A phenylalanine lay amid the nonpolar side chains of a helical site on the target, an XRE-family HTH domain DNA-binding transcriptional regulator from Parafannyhessea umbonata. An 89-residue minibinder faced this site, mainly through its third helix.

Target sequence: MGARKSGGRHKNNLRACREAAGKSQRQLAAIMGVSEKSVSAWETGRVEMKADHLLALANCLGCTPNDLLGYEGDVRMVRVRAYEERYAEIYARLAPNVRDAFETILDATSKSRRPK

Starting binder sequence: SDKIEEAIEGYKELRSEAREYLRENPGVSRRRARRLRRYIRAINRALRRVRRAQRLIEAGADGDEILAAGFDFIDADFDIILAVDAINA

Nothing was tested at the bench, so all the structures and changes in binding described here were computed predictions. Each candidate added one mutation to the reference, the best design so far, and was compared with it. The starting binder was the first reference.

## Candidate 1: Ile81Tyr

Ile81, in the binder's third helix, rested against target Arg93. With tyrosine in its place, the modelled interaction was about as strong as before, and the reference stayed. The tyrosine formed a hydrogen bond to Arg93, but the backbone of binder Ala61 lost one to target Ser112, so the two changes may have offset each other.

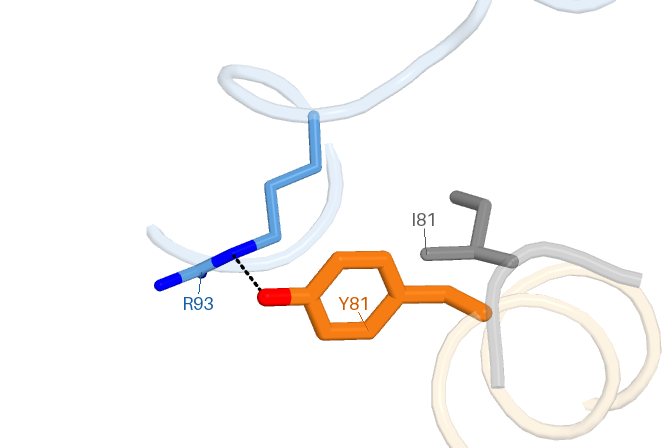
Ile81Tyr beside target Arg93, with the old side chain in gray, the new one in orange and the target residue in blue. These views use one predicted model apiece and draw its polar contacts as dashes; the text counts only contacts that most of the models share.

## Candidate 2: Ile4Tyr

From the binder's first helix, Ile4 touched target Ala101, Thr104 and Ile105. Tyrosine brought a predicted loss and was dropped. The binder could no longer be placed reliably, leaving its new contacts unknown. The ring may have been too bulky to lie against this target helix.

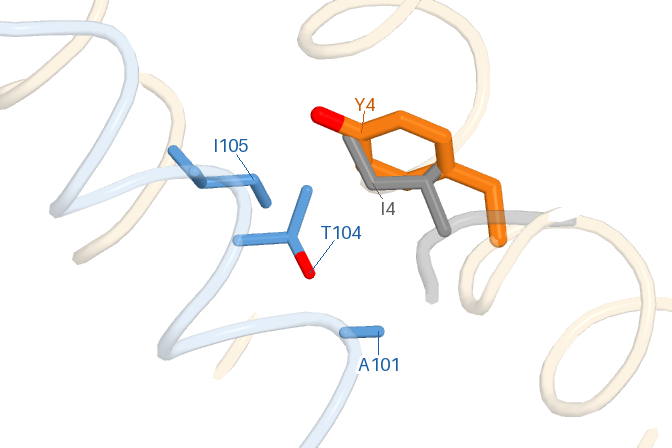
Ile4Tyr with target Ala101, Thr104 and Ile105.

## Candidate 3: Ile4Ser

The same isoleucine, facing target Ala101, Thr104 and Ile105, next became a small, polar serine. The modelled interaction got weaker, with no dependable arrangement of the complex, and Ile4 was retained. Taken with the tyrosine result, this suggested that the patch suited a medium-sized aliphatic side chain.

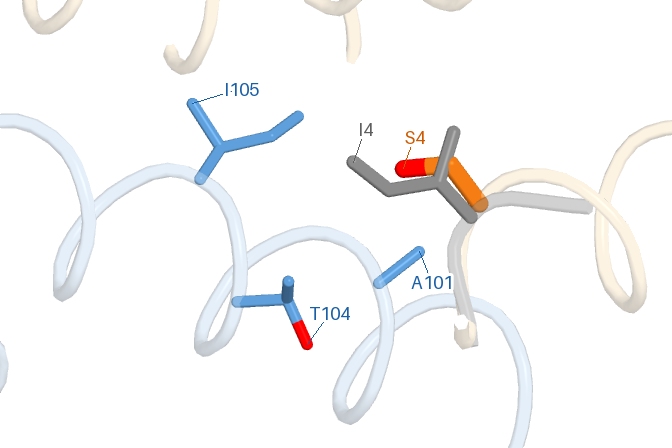
Ile4Ser laid onto the reference pose, with target Ala101, Thr104 and Ile105.

## Candidate 4: Asp77Tyr

Tyrosine replaced Asp77, which lay against target Val98 from the binder's third helix. The result was a predicted loss, so the aspartate stayed. Trading a charge for a ring can look attractive beside a valine, but there may have been too little room. The modelled complex was too uncertain to confirm this.

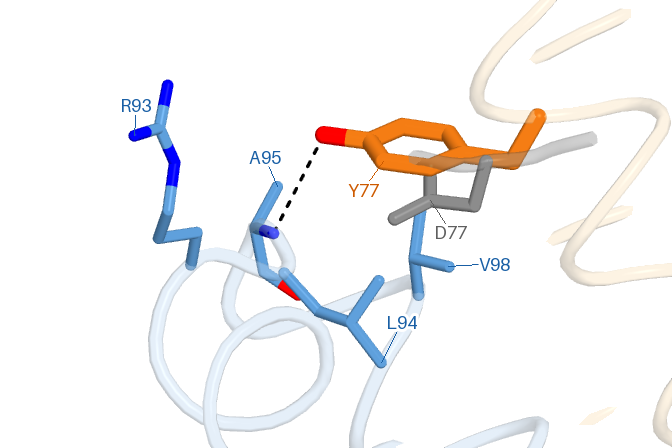
Asp77Tyr with target Arg93, Leu94, Ala95 and Val98.

## Candidate 5: Lys3Val

Lys3, near the start of the binder's first helix, leaned on target Asp100. Changing it to valine made little difference to predicted binding, and the mutation was not kept. Valine still touched Asp100, while binder Ile4 lost contact with target Ile105. A positive charge at position 3 appeared dispensable in this design.

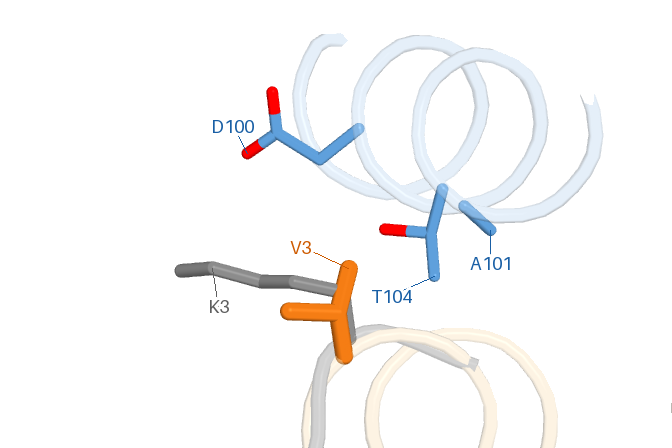
Lys3Val with target Asp100, Ala101 and Thr104.

## Candidate 6: Ile66Tyr

Early in the binder's third helix, Ile66 met target Thr109. Tyrosine weakened the modelled interaction and was set aside. No trustworthy picture of its contacts emerged, though a long, rigid ring could plausibly have held the two helices apart.

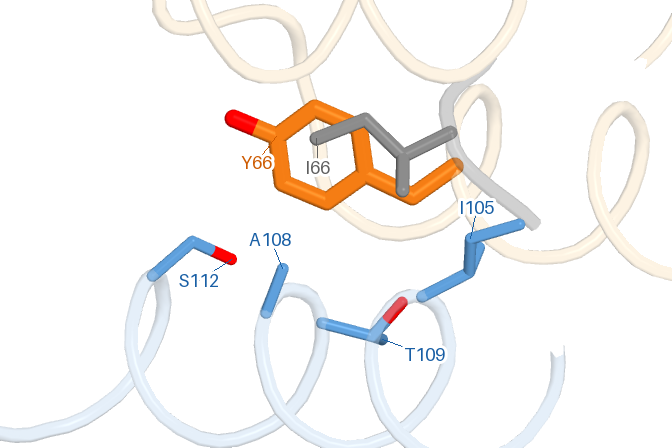
Ile66Tyr with target Ile105, Ala108, Thr109 and Ser112.

## Candidate 7: Phe73Val

Phe73, in the middle of the binder's third helix, covered target Val98, Ala101, Ile105 and the site's phenylalanine, Phe102. A predicted loss followed its replacement by valine, and the reference was unchanged. The binder's placement became uncertain. Valine was still nonpolar, but probably too short to cover the surface that the ring had buried.

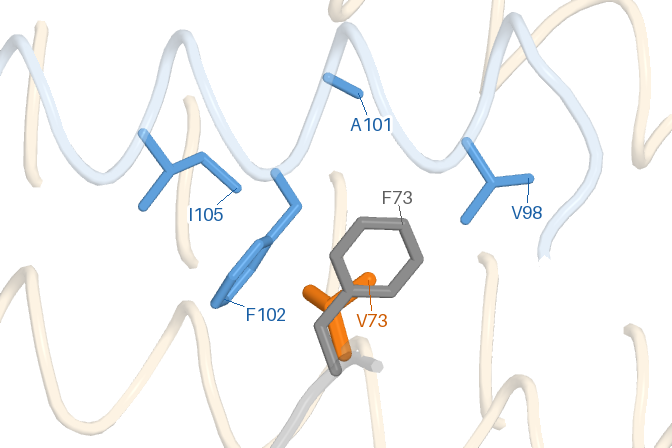
Phe73Val with target Val98, Ala101, Phe102 and Ile105.

## Candidate 8: Leu67Ile

Leu67 of the binder's third helix, in contact with target Thr109, was exchanged for its isomer isoleucine. The modelled interaction held roughly steady, so leucine remained. Isoleucine reached target Leu106 as well as Thr109, but the backbone hydrogen bond from binder Ala61 to target Ser112 disappeared, perhaps cancelling any benefit.

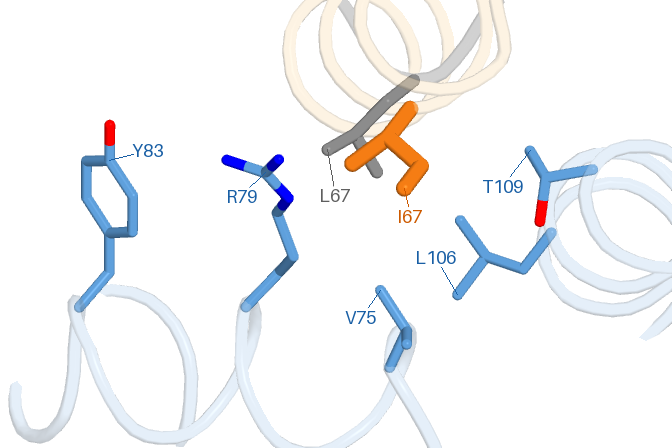
Leu67Ile with target Val75, Arg79, Tyr83, Leu106 and Thr109.

## Candidate 9: Ile66Val

This mutation trimmed one carbon from binder Ile66, which sat against target Thr109. Neither a clear gain nor a clear loss was predicted, and the reference stood. Valine preserved the Thr109 contact, although binder Ile4 no longer met target Ala101. Position 66 seemed to accept a slightly smaller branched side chain more readily than a large aromatic one.

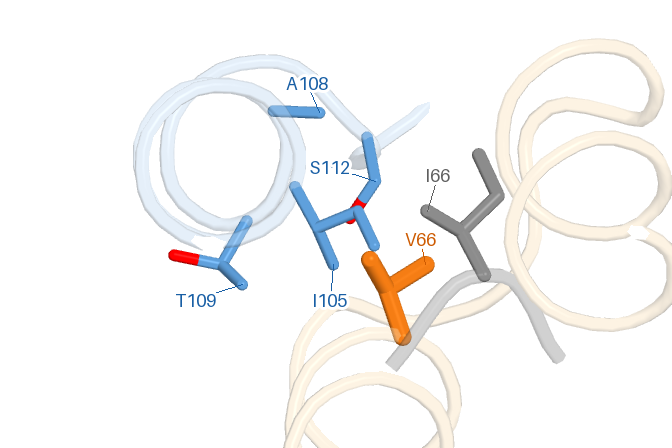
Ile66Val with target Ile105, Ala108, Thr109 and Ser112.

## Candidate 10: Gly70Phe

Gly70, in the binder's third helix, only grazed target Phe102 and Ile105. Adding a phenylalanine side chain made the modelled interaction weaker, and glycine was kept. The complex had no reliable geometry. A glycine with little contact need not mark an empty pocket, and this one may have allowed the helices to approach closely.

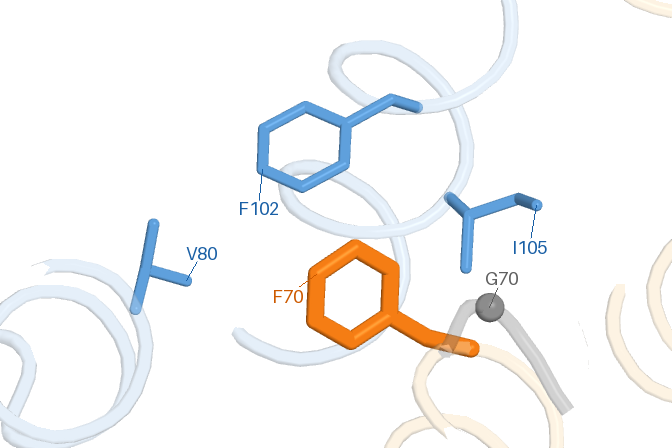
Gly70Phe with target Val80, Phe102 and Ile105.

## Candidate 11: Phe71Met

Next along the binder helix, Phe71 contacted target Val80, Tyr83, Tyr87 and Phe102. Methionine left predicted binding essentially level and was not adopted. Of those partners it retained only Phe102, which hinted that the ring's wider contacts had brought little net benefit.

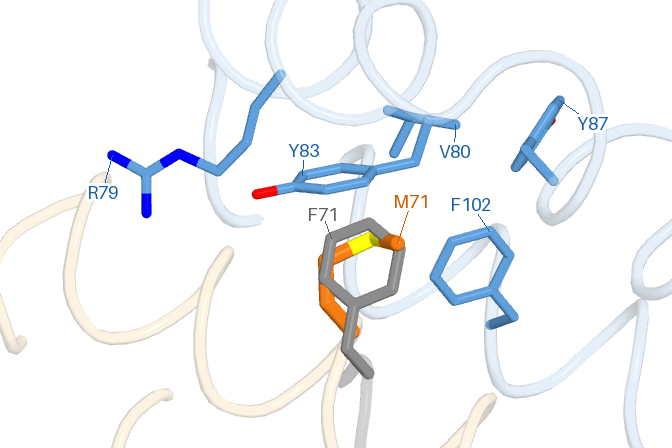
Phe71Met with target Arg79, Val80, Tyr83, Tyr87 and Phe102.

## Candidate 12: Phe71Leu

Leucine then replaced the same binder ring among target Val80, Tyr83, Tyr87 and Phe102. The modelled interaction got stronger, and this candidate became the reference. Leu71 nestled against Tyr87 and Phe102. Contacts alone did not explain the gain, but leucine may have fitted between the target's rings more easily than phenylalanine, with less flexibility to give up than methionine.

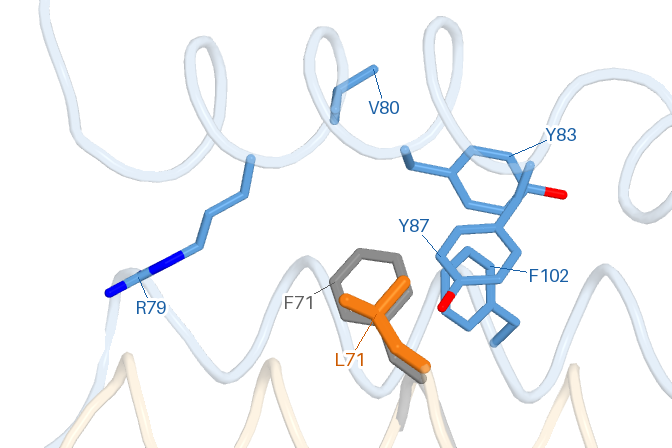
Phe71Leu with target Arg79, Val80, Tyr83, Tyr87 and Phe102.

## Candidate 13: Ala7Gly

In the binder now carrying Leu71, glycine replaced Ala7, a first-helix residue that lightly brushed target Asn97 and Ala101. The predicted loss was large, and alanine stayed. No binding arrangement could be assigned with confidence. Such faint contacts hardly accounted for the effect, so glycine's tendency to destabilize helices was a possible cause.

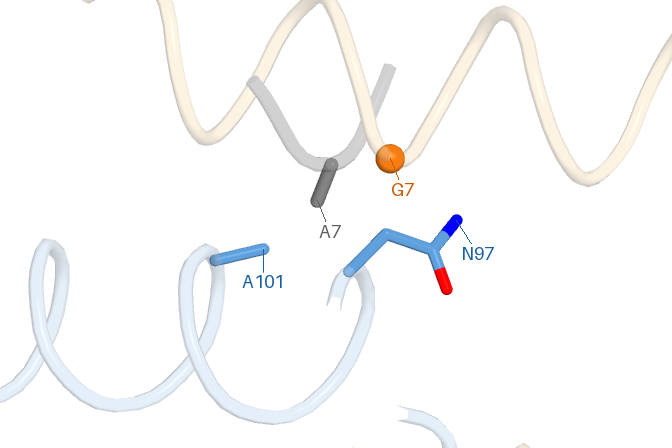
Ala7Gly with target Asn97 and Ala101.

## Candidate 14: Leu67Met

In the current reference, binder Leu67 made only glancing contact with target Arg79, Leu106 and Thr109. Methionine produced a large predicted gain, making Leu67Met/Phe71Leu the new reference. Met67 settled against target Tyr83, Leu106 and Thr109. Elsewhere, binder Ile66 gained contact with target Ile105, while binder Ile74 lost contact with target Tyr87.

The longer, unbranched side chain probably reached a surface that leucine and isoleucine could not fully cover. Isoleucine had been tried with Phe71 still present, however, so that comparison was indirect.

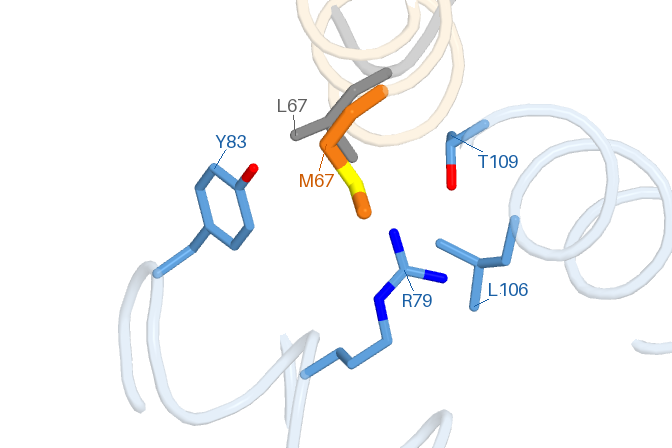
Leu67Met with target Arg79, Tyr83, Leu106 and Thr109.

## Candidate 15: Asp77Phe

Binder Asp77, still touching target Val98, was changed to phenylalanine. The modelled interaction became much weaker, and the mutation was discarded. As with tyrosine, the binder's position was left in doubt. The shared outcome pointed to aromatic bulk or removal of the carboxylate as the cause, without distinguishing between them.

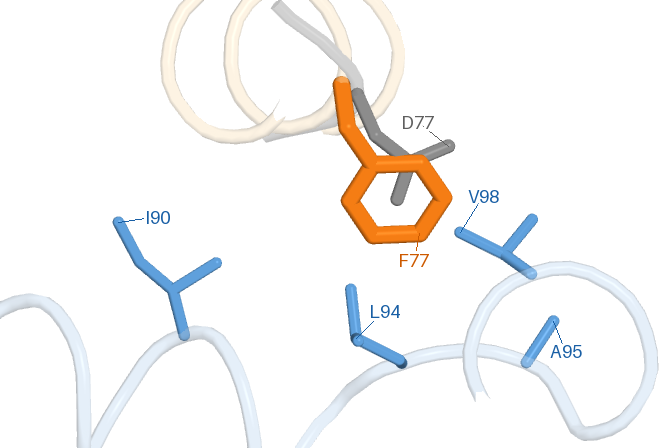
Asp77Phe laid onto the reference pose, with target Ile90, Leu94, Ala95 and Val98.

## Candidate 16: Ile74Val

Ile74, in the binder's third helix, sat among target Ile90, Leu94 and Phe102. Shortening it to valine caused a large predicted loss, so isoleucine was retained. The new contacts could not be established, but the missing carbon may have left a gap in this nonpolar cluster. The same mutation had been tolerated at position 66, a reminder that a conservative change depends on its surroundings.

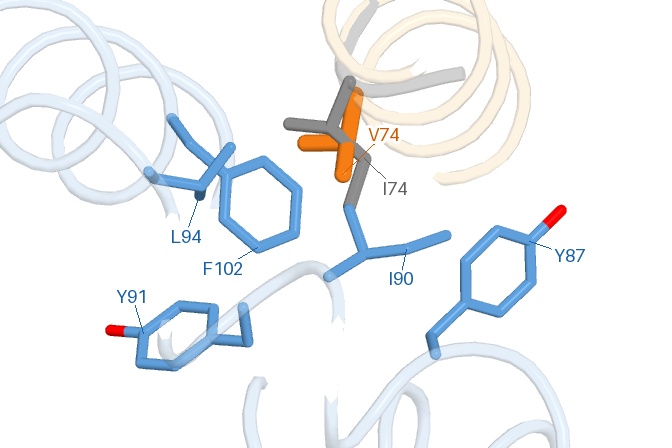
Ile74Val with target Tyr87, Ile90, Tyr91, Leu94 and Phe102.

## Candidate 17: Phe73Val

Valine again replaced binder Phe73, this time alongside Leu67Met/Phe71Leu, where the ring still spanned target Val98, Ala101, Phe102 and Ile105. The modelled interaction weakened sharply, and the reference held. Once more the binder found no well-defined placement, suggesting that the mutations at 67 and 71 could not make up for the ring.

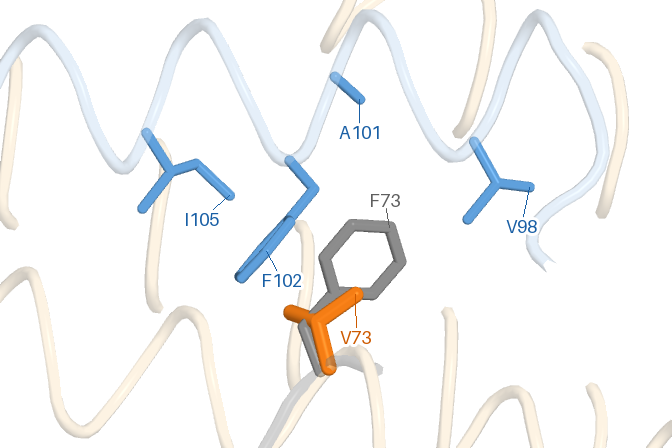
Phe73Val laid onto the reference pose, with target Val98, Ala101, Phe102 and Ile105.

## Candidate 18: Tyr11Ile

Tyr11 reached from the binder's first helix to target Val98. With isoleucine there, a large loss was predicted, and tyrosine stayed. The structure was too uncertain to show why. The shorter, branched residue may have fallen short of Val98 or disturbed the binder's own packing.

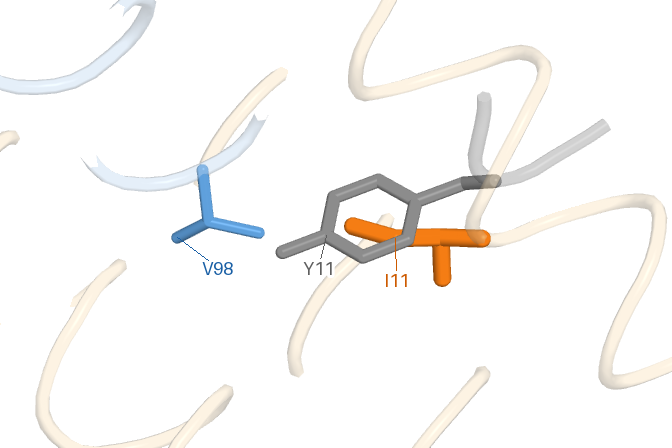
Tyr11Ile with target Val98.

## The resulting design

The best design overall was candidate 14, carrying Leu67Met/Phe71Leu, with a modelled interaction much stronger than that of the starting binder.

Final binder sequence: SDKIEEAIEGYKELRSEAREYLRENPGVSRRRARRLRRYIRAINRALRRVRRAQRLIEAGADGDEIMAAGLDFIDADFDIILAVDAINA

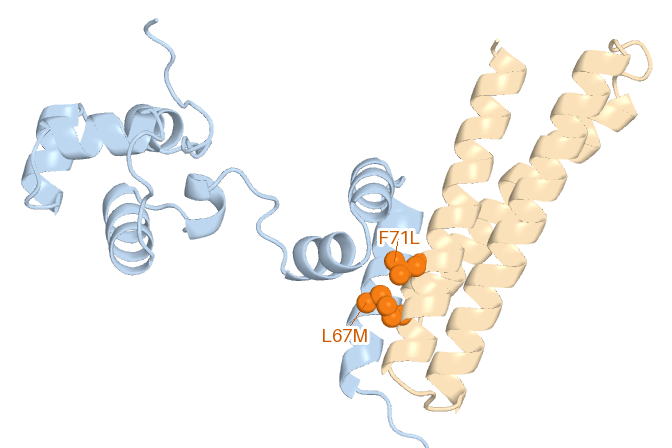
The whole final complex, with the target in pale blue, the binder in pale orange and the Leu67Met/Phe71Leu side chains as orange spheres.

## What the predictions favored

The predictions favored a closely fitted nonpolar face on the binder's third helix. Phe73 supplied a broad ring over target Val98, Ala101, Phe102 and Ile105, while Ile74 fitted against target Ile90, Leu94 and Phe102. Leucine was preferred at binder position 71, among target Tyr83, Tyr87 and Phe102, and a long, flexible methionine at 67, against target Tyr83, Leu106 and Thr109. Binder position 66 accepted isoleucine or valine. In the binder's first helix, aliphatic Ile4, helix-forming Ala7 and aromatic Tyr11 each fared better than the replacements tried.

Polar contacts bordered this face in the final model. Binder Lys3 and Asp75 formed salt bridges with target Asp100 and Arg86, respectively, and the backbone of binder Ala61 and Gly63 made hydrogen bonds to target Ser112. Their value was less clear, since only Lys3 was mutated, in the starting design and with little predicted effect.

On the binder, the predictions argued against aromatic rings at 4, 66, 70 and 77, serine at 4, glycine at 7, and smaller side chains at 11, 73 and 74. Both predicted gains came from exchanging one nonpolar side chain for another, suggesting that this target rewarded matching shape more than added bulk.